# Antibody Fv variants against a YlxR domain-containing protein

Target, a YlxR domain-containing protein from Chloroflexota: MAKNKHIPLRTCVSCGKKTAKRELLRIVATPSVGIVVDSSGRVNGRGAYVCRDGDCGSDGLHRGRVEHVLRVKLEDDNWNELTDSIIQFVETSR

Starting Fv: VH: QVQLQESGPGLVKPSQTLSLTCSFSGFSLSTRGMGVGWIRQPSGKGLEWLAHISWRDHKYYNPSLKSRLTISKDTSKNQVSLKITSVTAADTAVYFCARLGVSKDNRGSWGQGTLVTVSS VL: DIQMTQSTSSLSASVGDRVTITCRASQSFTGPVNWYQQKPGKAVKLLIYWTSKLQSGVPSRFSGSGSGTDYTLTISSLQQEDFATYFCQQSFKPPYTFGQGTKLEIK

In silico complex, binder last:
Amino acid sequence: MAKNKHIPLRTCVSCGKKTAKRELLRIVATPSVGIVVDSSGRVNGRGAYVCRDGDCGSDGLHRGRVEHVLRVKLEDDNWNELTDSIIQFVETSR
Amino acid sequence: QVQLQESGPGLVKPSQTLSLTCSFSGFSLSTRGMGVGWIRQPSGKGLEWLAHISWRDHKYYNPSLKSRLTISKDTSKNQVSLKITSVTAADTAVYFCARLGVSKDNRGSWGQGTLVTVSS
Amino acid sequence: DIQMTQSTSSLSASVGDRVTITCRASQSFTGPVNWYQQKPGKAVKLLIYWTSKLQSGVPSRFSGSGSGTDYTLTISSLQQEDFATYFCQQSFKPPYTFGQGTKLEIK
Repeated sequence: MAKNKHIPLRTCVSCGKKTAKRELLRIVATPSVGIVVDSSGRVNGRGAYVCRDGDCGSDGLHRGRVEHVLRVKLEDDNWNELTDSIIQFVETSR
Repeated sequence: QVQLQESGPGLVKPSQTLSLTCSFSGFSLSTRGMGVGWIRQPSGKGLEWLAHISWRDHKYYNPSLKSRLTISKDTSKNQVSLKITSVTAADTAVYFCARLGVSKDNRGSWGQGTLVTVSS
Repeated sequence: DIQMTQSTSSLSASVGDRVTITCRASQSFTGPVNWYQQKPGKAVKLLIYWTSKLQSGVPSRFSGSGSGTDYTLTISSLQQEDFATYFCQQSFKPPYTFGQGTKLEIK
């Protein structure tokens, strides 16, 4: 009899909802290329997760919270690029 | 129906400023996630990404050209402009504007391009 | 900056062949990588976005894959209309660099 597969859970950095990892968008701090959206789940580095719908990836996303979770300091250009990328990814997935 | 069209001077003398305008229809740069960018292609060569501008007016430039590039938008006119200062023969290319937005029906739409020749 | 290299500048194949065009990144990342088709006298066409997603209106014989440094565009059964130059582009972070292009010639 095959065992049921575990569904990994993660917490949204914006709203605190705990849900299946595949339902969330991963943001990764990388030493080499900075902070990026990780659509594959395979990027090496410290990750934070955000809901793929609602305002969690946009108006509900706060720089200070992201900096804390990822243990990084973000400049304005890094923040703008990250948030544009999150919004673009979410709109593409609709 | 999405359409983009480039307009430019055709011929520019070295050291002058090249000004290009992308006029588009069928979408708005005020739409969430939308972006418009510029790409160029010298004759018989590859594509070079130059710049893009997001619906939030965030501007992204190719670092090798950044000191010479200025991108801007006029959302009410459905236009995006690019200026390249201090042009040389290396700036001779076909210049394309392209929608770098998120809608799956309109993702990756390009204009037909406009040739700019830099010649004394 | 992430450089994209298409080491093959020209590739010849016959109608019906399976064709693979490769693109290598100068440093490891997870994409996304886009693929474009350019034909003489025609507007450039997006084929693949986000490494593996097929753009609307593009035939299903086109597919994309890859991770790390190695990315591919595959045409499963080459057609006469597929004669063109193909470019990869990384859309991971600016500058959004293109490969040099691979010209596909049909015998």

The site centred on a target helix running from Asn80 to Thr92, with nearby strand and loop residues such as Val33, Val36, Ser39 and Ser58. All structures and binding outcomes here were computed by a model, and none was measured in an assay.

Binder residues carry the prefix H: (heavy chain) or L: (light chain), and target residues carry none. Numbering is sequential along each chain and follows no antibody scheme. Each step was built on and compared with the current lead, the best design up to that point.

## 1. H:Ser54→Asn

H:Ser54, in CDR-H2, formed a hydrogen bond with Asp84. With asparagine there, the design was a better predicted binder and became the current lead. The bond to Asp84 persisted, while H:Trp55 stopped packing against that residue. The longer amide may have met the carboxylate at a better angle, though the contacts alone did not explain the gain.

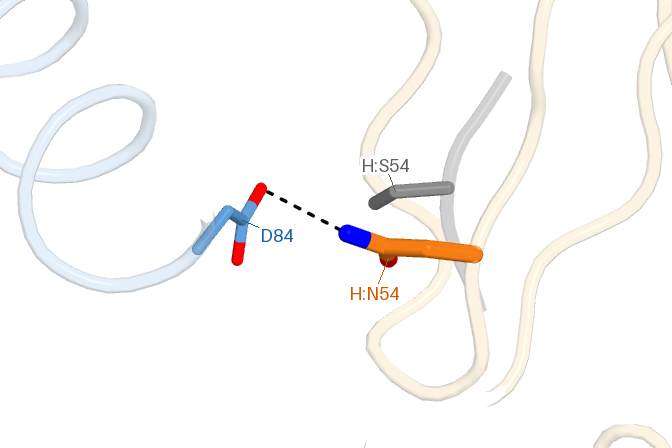
H:Ser54→Asn beside Asp84, with the old side chain in gray, the new one in orange and the target in blue. The close-ups each come from a single predicted structure, whose polar contacts are dashed; only those that persist from model to model count as bonds in the text.

## 2. H:Arg56→His

In the same loop, H:Arg56 made a salt bridge with Asp84 and a hydrogen bond with Thr83. Histidine gave a poorer predicted binder and was dropped. It found no lasting partner, and the salt bridge from H:Arg32 to Glu91 also disappeared. A shorter, mostly neutral side chain probably suited this acidic surface less well.

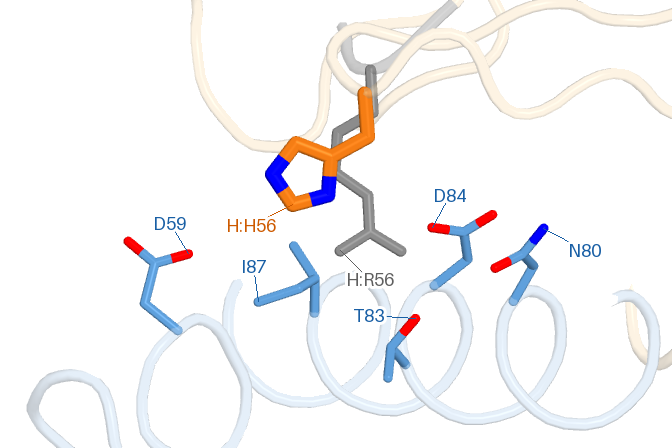
H:Arg56→His with Asp59, Thr83 and Asp84.

## 3. H:Arg32→Ser

H:Arg32, in CDR-H1, paired with Asp55 and Glu91, hydrogen-bonded to Ser58 and lay against Ile87. Predicted binding was about unchanged with serine, so arginine stayed. Serine only grazed Ile87 and Glu91, but H:Trp55 gained packing against Asp84 and Gln88, and H:Val102 against Thr92. Those gains may have compensated, or the salt bridges may have been worth little in competition with water.

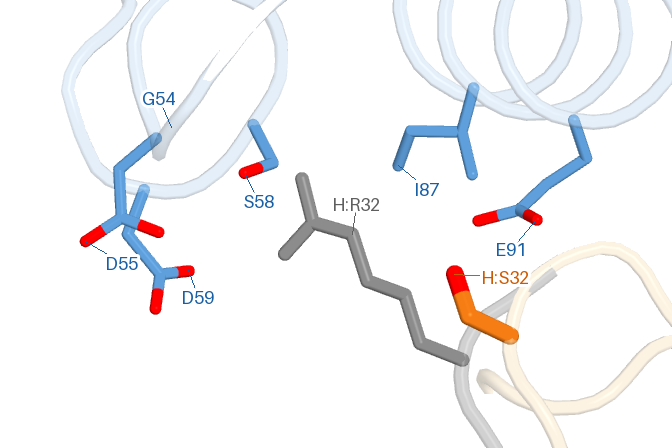
H:Arg32→Ser with Asp55, Ser58, Ile87 and Glu91.

## 4. H:Arg32→Tyr

The same arginine, with its links to Asp55, Ser58, Ile87 and Glu91, was next replaced by tyrosine. By the model, this variant was more likely to bind, and it became the current lead. Tyrosine packed against Ile87 and Glu91, while new hydrogen bonds joined H:His58 to Asn80 and the H:Val102 backbone to Thr92. A broad ring plausibly covered this part of the helix better than arginine or serine could.

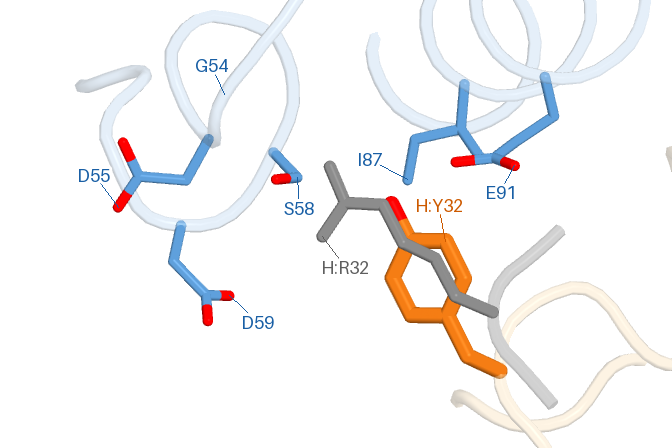
H:Arg32→Tyr with Asp55, Ser58, Ile87 and Glu91.

## 5. L:Ser91→Thr

L:Ser91, in CDR-L3, hydrogen-bonded to Gln88 through its backbone. The threonine variant was a comparable predicted binder and was not kept. It made the same backbone bond, and the extra methyl group apparently added little.

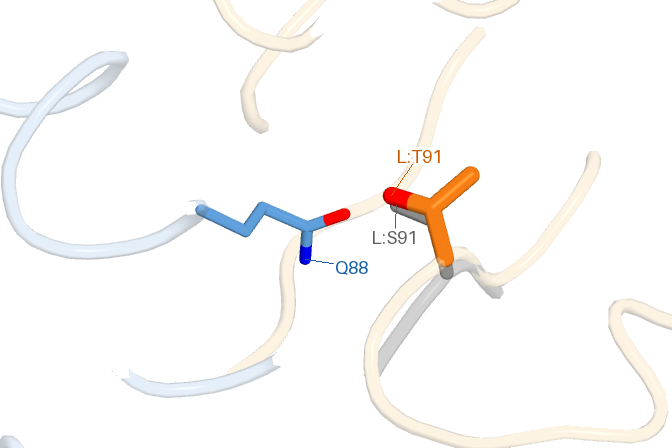
L:Ser91→Thr beside Gln88.

## 6. H:Leu100→Trp

H:Leu100, in CDR-H3, had no persistent contact with the target. Tryptophan left the modelled likelihood of binding about where it was, and leucine was retained. The large ring merely brushed Gln88, suggesting that the position had room for bulk but little to gain from it.

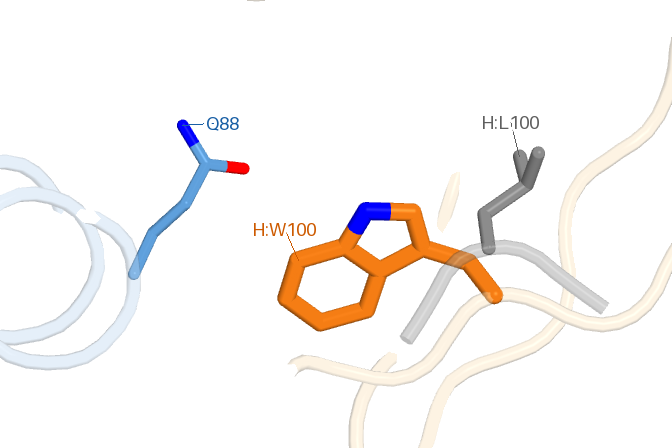
H:Leu100→Trp near Gln88.

## 7. H:His58→Gly + L:Lys93→Arg

H:His58, in CDR-H2, packed against and hydrogen-bonded to both Asn80 and Asp84. L:Lys93, in CDR-L3, formed a salt bridge with Glu81. The double substitution produced a far poorer predicted binder and was discarded. The model could not place it reliably on the target. Glycine removes the side chain and loosens the backbone, which made it the likelier cause, but this step alone could not separate the two changes.

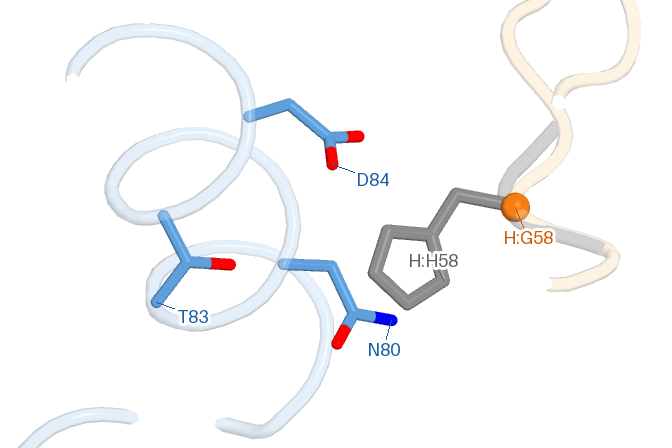
H:His58→Gly, with the variant laid onto the earlier design's pose, beside Asn80, Thr83 and Asp84.

## 8. L:Pro32→Asp

L:Pro32, in CDR-L1, was in only glancing contact with Gln88 and Phe89. With aspartate, the design was much less likely to bind, by the model, and proline stayed. No trustworthy binding arrangement emerged. Proline may have held the loop in shape, and a carboxylate would probably have been costly beside the nonpolar Phe89.

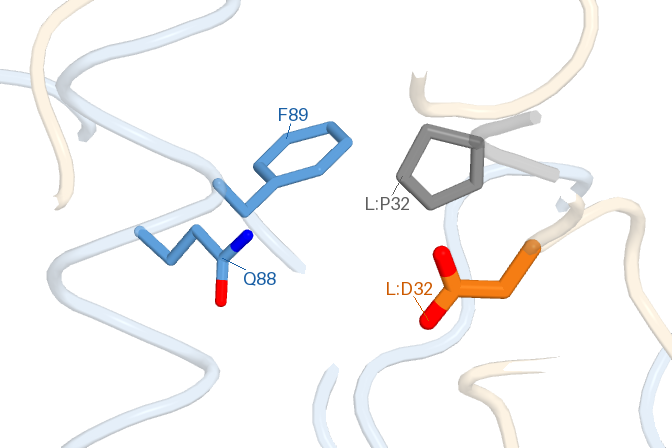
L:Pro32→Asp with Gln88 and Phe89.

## 9. L:Lys93→Arg

L:Lys93, the salt-bridge partner of Glu81, was now changed alone. The result was an equivalent predicted binder, so the current lead stood. Arginine preserved the bridge and added a hydrogen bond to the Val33 backbone, while L:Lys53 lost one to the Thr92 backbone. Either positive residue seemed to serve, which pointed to H:His58→Gly as the main source of the loss in step 7.

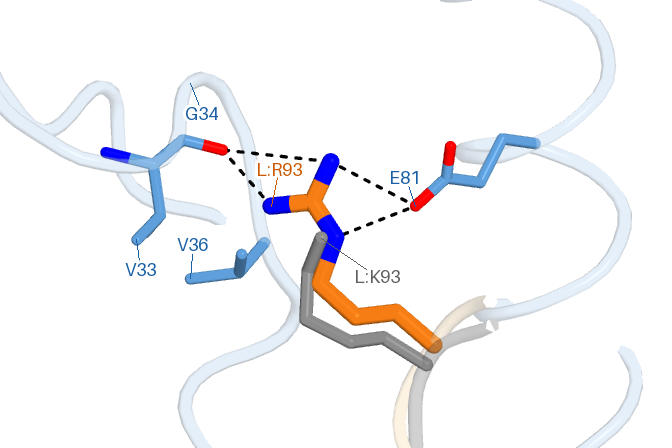
L:Lys93→Arg with Val33, Val36 and Glu81.

## 10. H:His58→Tyr

Tyrosine replaced the histidine that engaged Asn80 and Asp84. This was a much poorer predicted binder and was set aside. The new ring still touched Asn80, but it packed against and hydrogen-bonded to Asp77 in place of Asp84. H:Asn54 also lost Asp84, H:Tyr60 its packing against Glu81, and H:Tyr32 its packing against Glu91. The larger side chain appeared to push the heavy chain out of register with the helix.

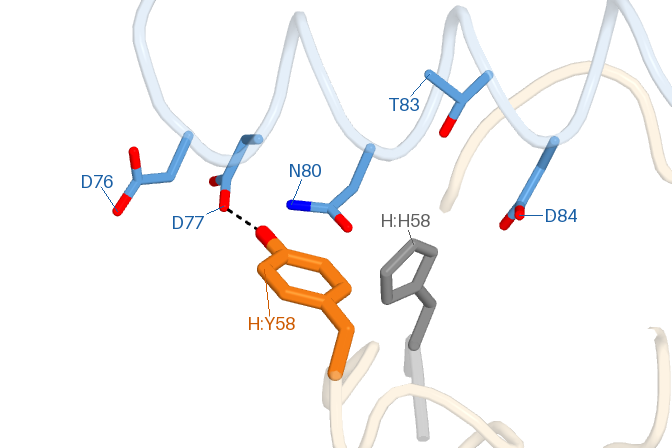
H:His58→Tyr with Asp77, Asn80 and Asp84.

## 11. H:Trp55→Met

H:Trp55, in CDR-H2, rested against Ile87. Binding became far less likely with methionine, by the model, and tryptophan was kept. Methionine held no stable contact, and H:Val102 lost its interactions with Gln88, Glu91 and Thr92, although H:Arg56 now packed against Ile87. The rigid indole probably helped seat the heavy-chain loops in a way that a flexible hydrophobic chain could not.

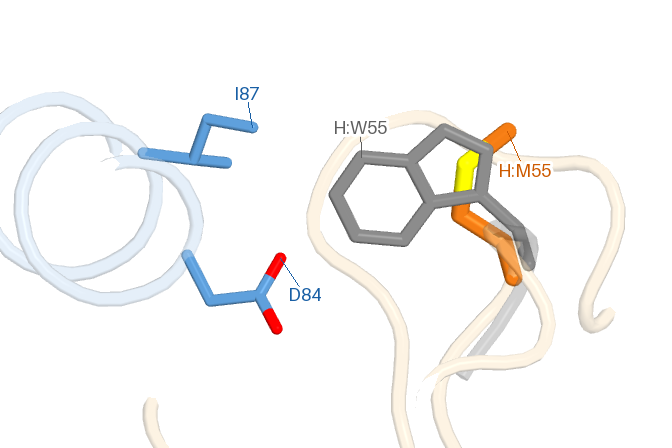
H:Trp55→Met with Asp84 and Ile87.

## 12. H:Tyr32→Lys

H:Tyr32 lay across Ile87 and Glu91. Lysine made the design a poorer predicted binder and was not adopted. It kept the Ile87 contact but formed no salt bridge with Glu91, and the two hydrogen bonds gained in step 4 were lost. Together with steps 3 and 4, this suggested that aromatic packing mattered more here than positive charge.

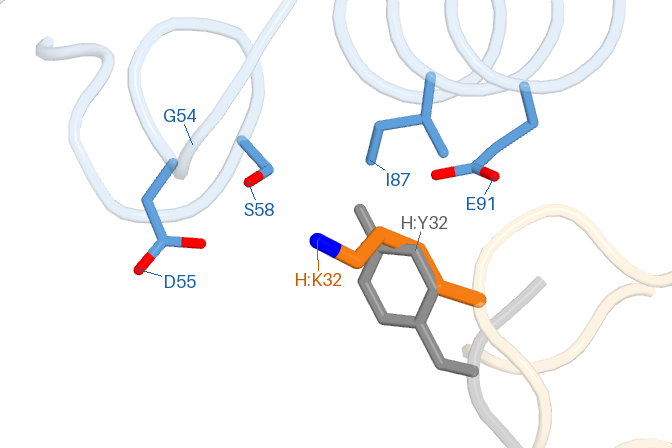
H:Tyr32→Lys with Asp55, Ile87 and Glu91.

## 13. H:Arg56→Phe

In the current lead, H:Arg56 formed its salt bridge with Asp59. Phenylalanine yielded a far poorer predicted binder, so arginine remained. The modelled complex was too uncertain for new contacts to be read. A nonpolar ring was presumably a poor match for the carboxylates of Asp59 and Asp84.

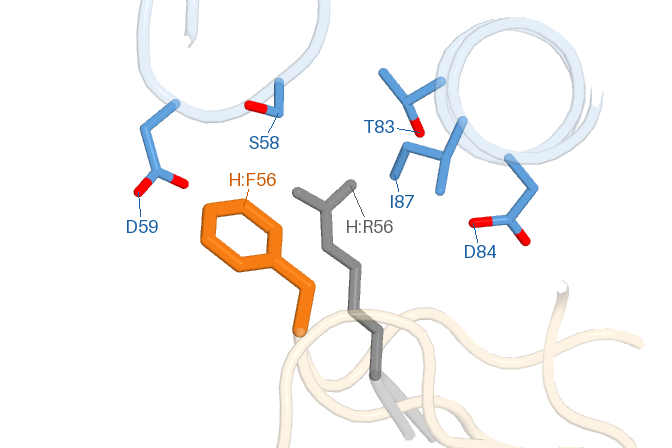
H:Arg56→Phe with Asp59, Thr83, Asp84 and Ile87.

## 14. L:Phe92→Tyr

L:Phe92, in CDR-L3, packed against Val36 and Phe89. The model found the tyrosine variant about as likely to bind, and the current lead was unchanged. Tyrosine retained Phe89 and hydrogen-bonded to the Val37 backbone, but the Val36 packing and the bond from L:Lys53 to Thr92 were gone. The gains and losses may have cancelled.

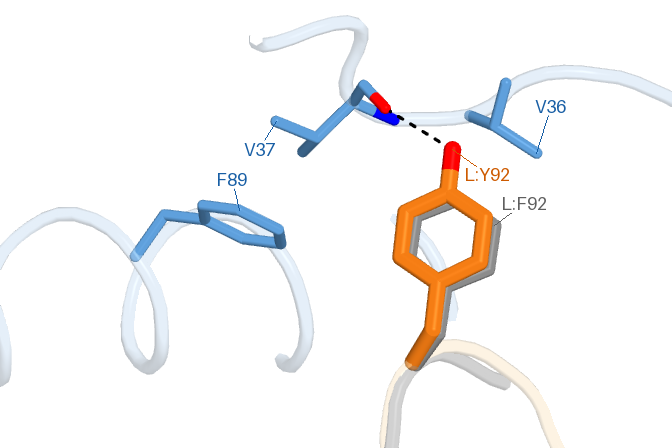
L:Phe92→Tyr with Val36, Val37 and Phe89.

## 15. L:Gly31→Asn + L:Ser91→Thr

L:Gly31, in CDR-L1, only skimmed Phe89, and L:Ser91 had its backbone bond to Gln88. Together the substitutions gave a better predicted binder, which became the current lead. L:Thr91 now bonded to Gln88 through its side chain as well, whereas L:Asn31 had no regular target partner. L:Pro32 settled against Phe89, L:Trp50 reached Ser93 and H:Tyr60 bonded to the Glu81 backbone, while L:Thr30 let go of Ser39 and Ser40.

Threonine alone had made no clear difference in step 5, so asparagine may have helped indirectly by reshaping CDR-L1. It was never tried alone, and the gain may have needed both.

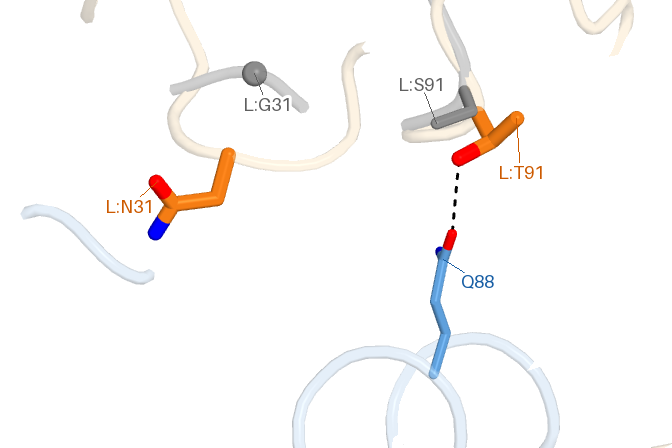
L:Gly31→Asn + L:Ser91→Thr with Gln88.

## 16. H:Arg56→Asn

By now H:Arg56 made only faint contact with Ser58, Asp59, Thr83, Asp84 and Ile87. The asparagine variant was less likely to bind, by the model, and was dropped. It did form a hydrogen bond to Asp84, but that apparently could not replace the arginine. Since histidine and phenylalanine had also fared worse, longer-range attraction to the acidic patch seemed the likeliest role for this position.

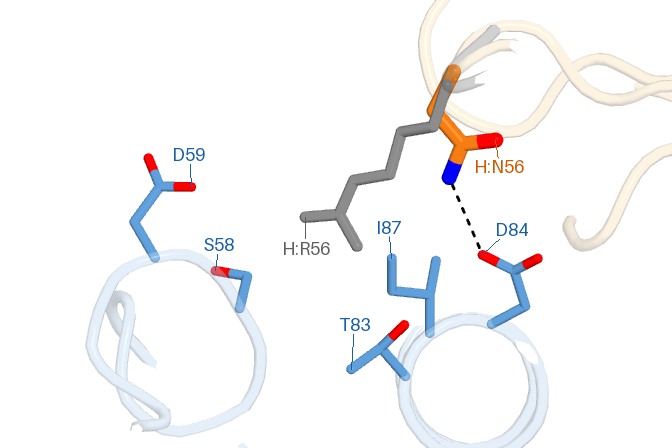
H:Arg56→Asn with Asp59, Thr83 and Asp84.

## 17. H:Tyr32→Arg + L:Phe92→Arg

H:Tyr32 covered Ile87 and Glu91, and L:Phe92 covered Val36 and Phe89. With both changed to arginine, the design was a far poorer predicted binder and was rejected. H:Arg32 touched Ile87 and formed a salt bridge with Glu91. L:Arg92 touched Val36 and bonded to the Val37 backbone, but neither it nor L:Pro32 packed against Phe89. Reversing step 4 probably cost something, and uncovering Phe89 may have added to it, although the two shares could not be separated.

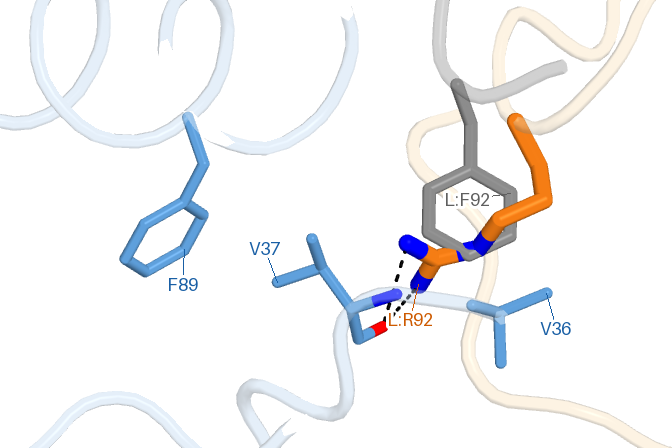
L:Phe92→Arg with Val36, Val37 and Phe89.

## The final design and what the predictions favored

The best design came from step 15 and carried H:Arg32→Tyr + H:Ser54→Asn + L:Gly31→Asn + L:Ser91→Thr. It was a far better predicted binder than the start, with a confidently modelled interface.

Final Fv: VH: QVQLQESGPGLVKPSQTLSLTCSFSGFSLSTYGMGVGWIRQPSGKGLEWLAHINWRDHKYYNPSLKSRLTISKDTSKNQVSLKITSVTAADTAVYFCARLGVSKDNRGSWGQGTLVTVSS VL: DIQMTQSTSSLSASVGDRVTITCRASQSFTNPVNWYQQKPGKAVKLLIYWTSKLQSGVPSRFSGSGSGTDYTLTISSLQQEDFATYFCQQTFKPPYTFGQGTKLEIK

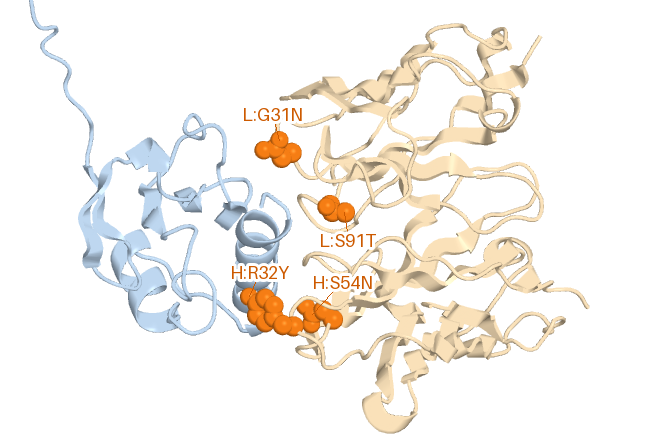
The whole final complex, with the target in pale blue, the binder in pale orange and the side chains that differ from the start as orange spheres.

Around Asn80, Glu81 and Asp84, the predictions favored well-fitted hydrogen-bonding side chains: H:Asn54 and H:His58, alongside H:Tyr60, which was never varied. They also favored arginine at H:56 near the acidic patch, and accepted either lysine or arginine at L:93 opposite Glu81.

Farther along the helix, they favored aromatic packing, with H:Tyr32 and H:Trp55 on Ile87 and phenylalanine or tyrosine at L:92 on Phe89. L:Thr91, hydrogen-bonded to Gln88, was favored in combination with L:Asn31. H:Val102 and L:Trp50 covered Gln88 and Thr92, though no alternatives were tested.

The changes to avoid, by the model, were glycine or tyrosine at H:58, methionine for H:Trp55, loss of the charge at H:56, aspartate for L:Pro32, and a basic residue in place of H:Tyr32, especially together with arginine at L:92. An added hydrogen bond or salt bridge did not reliably improve predicted binding, and residues with only light contact were not always safe to replace.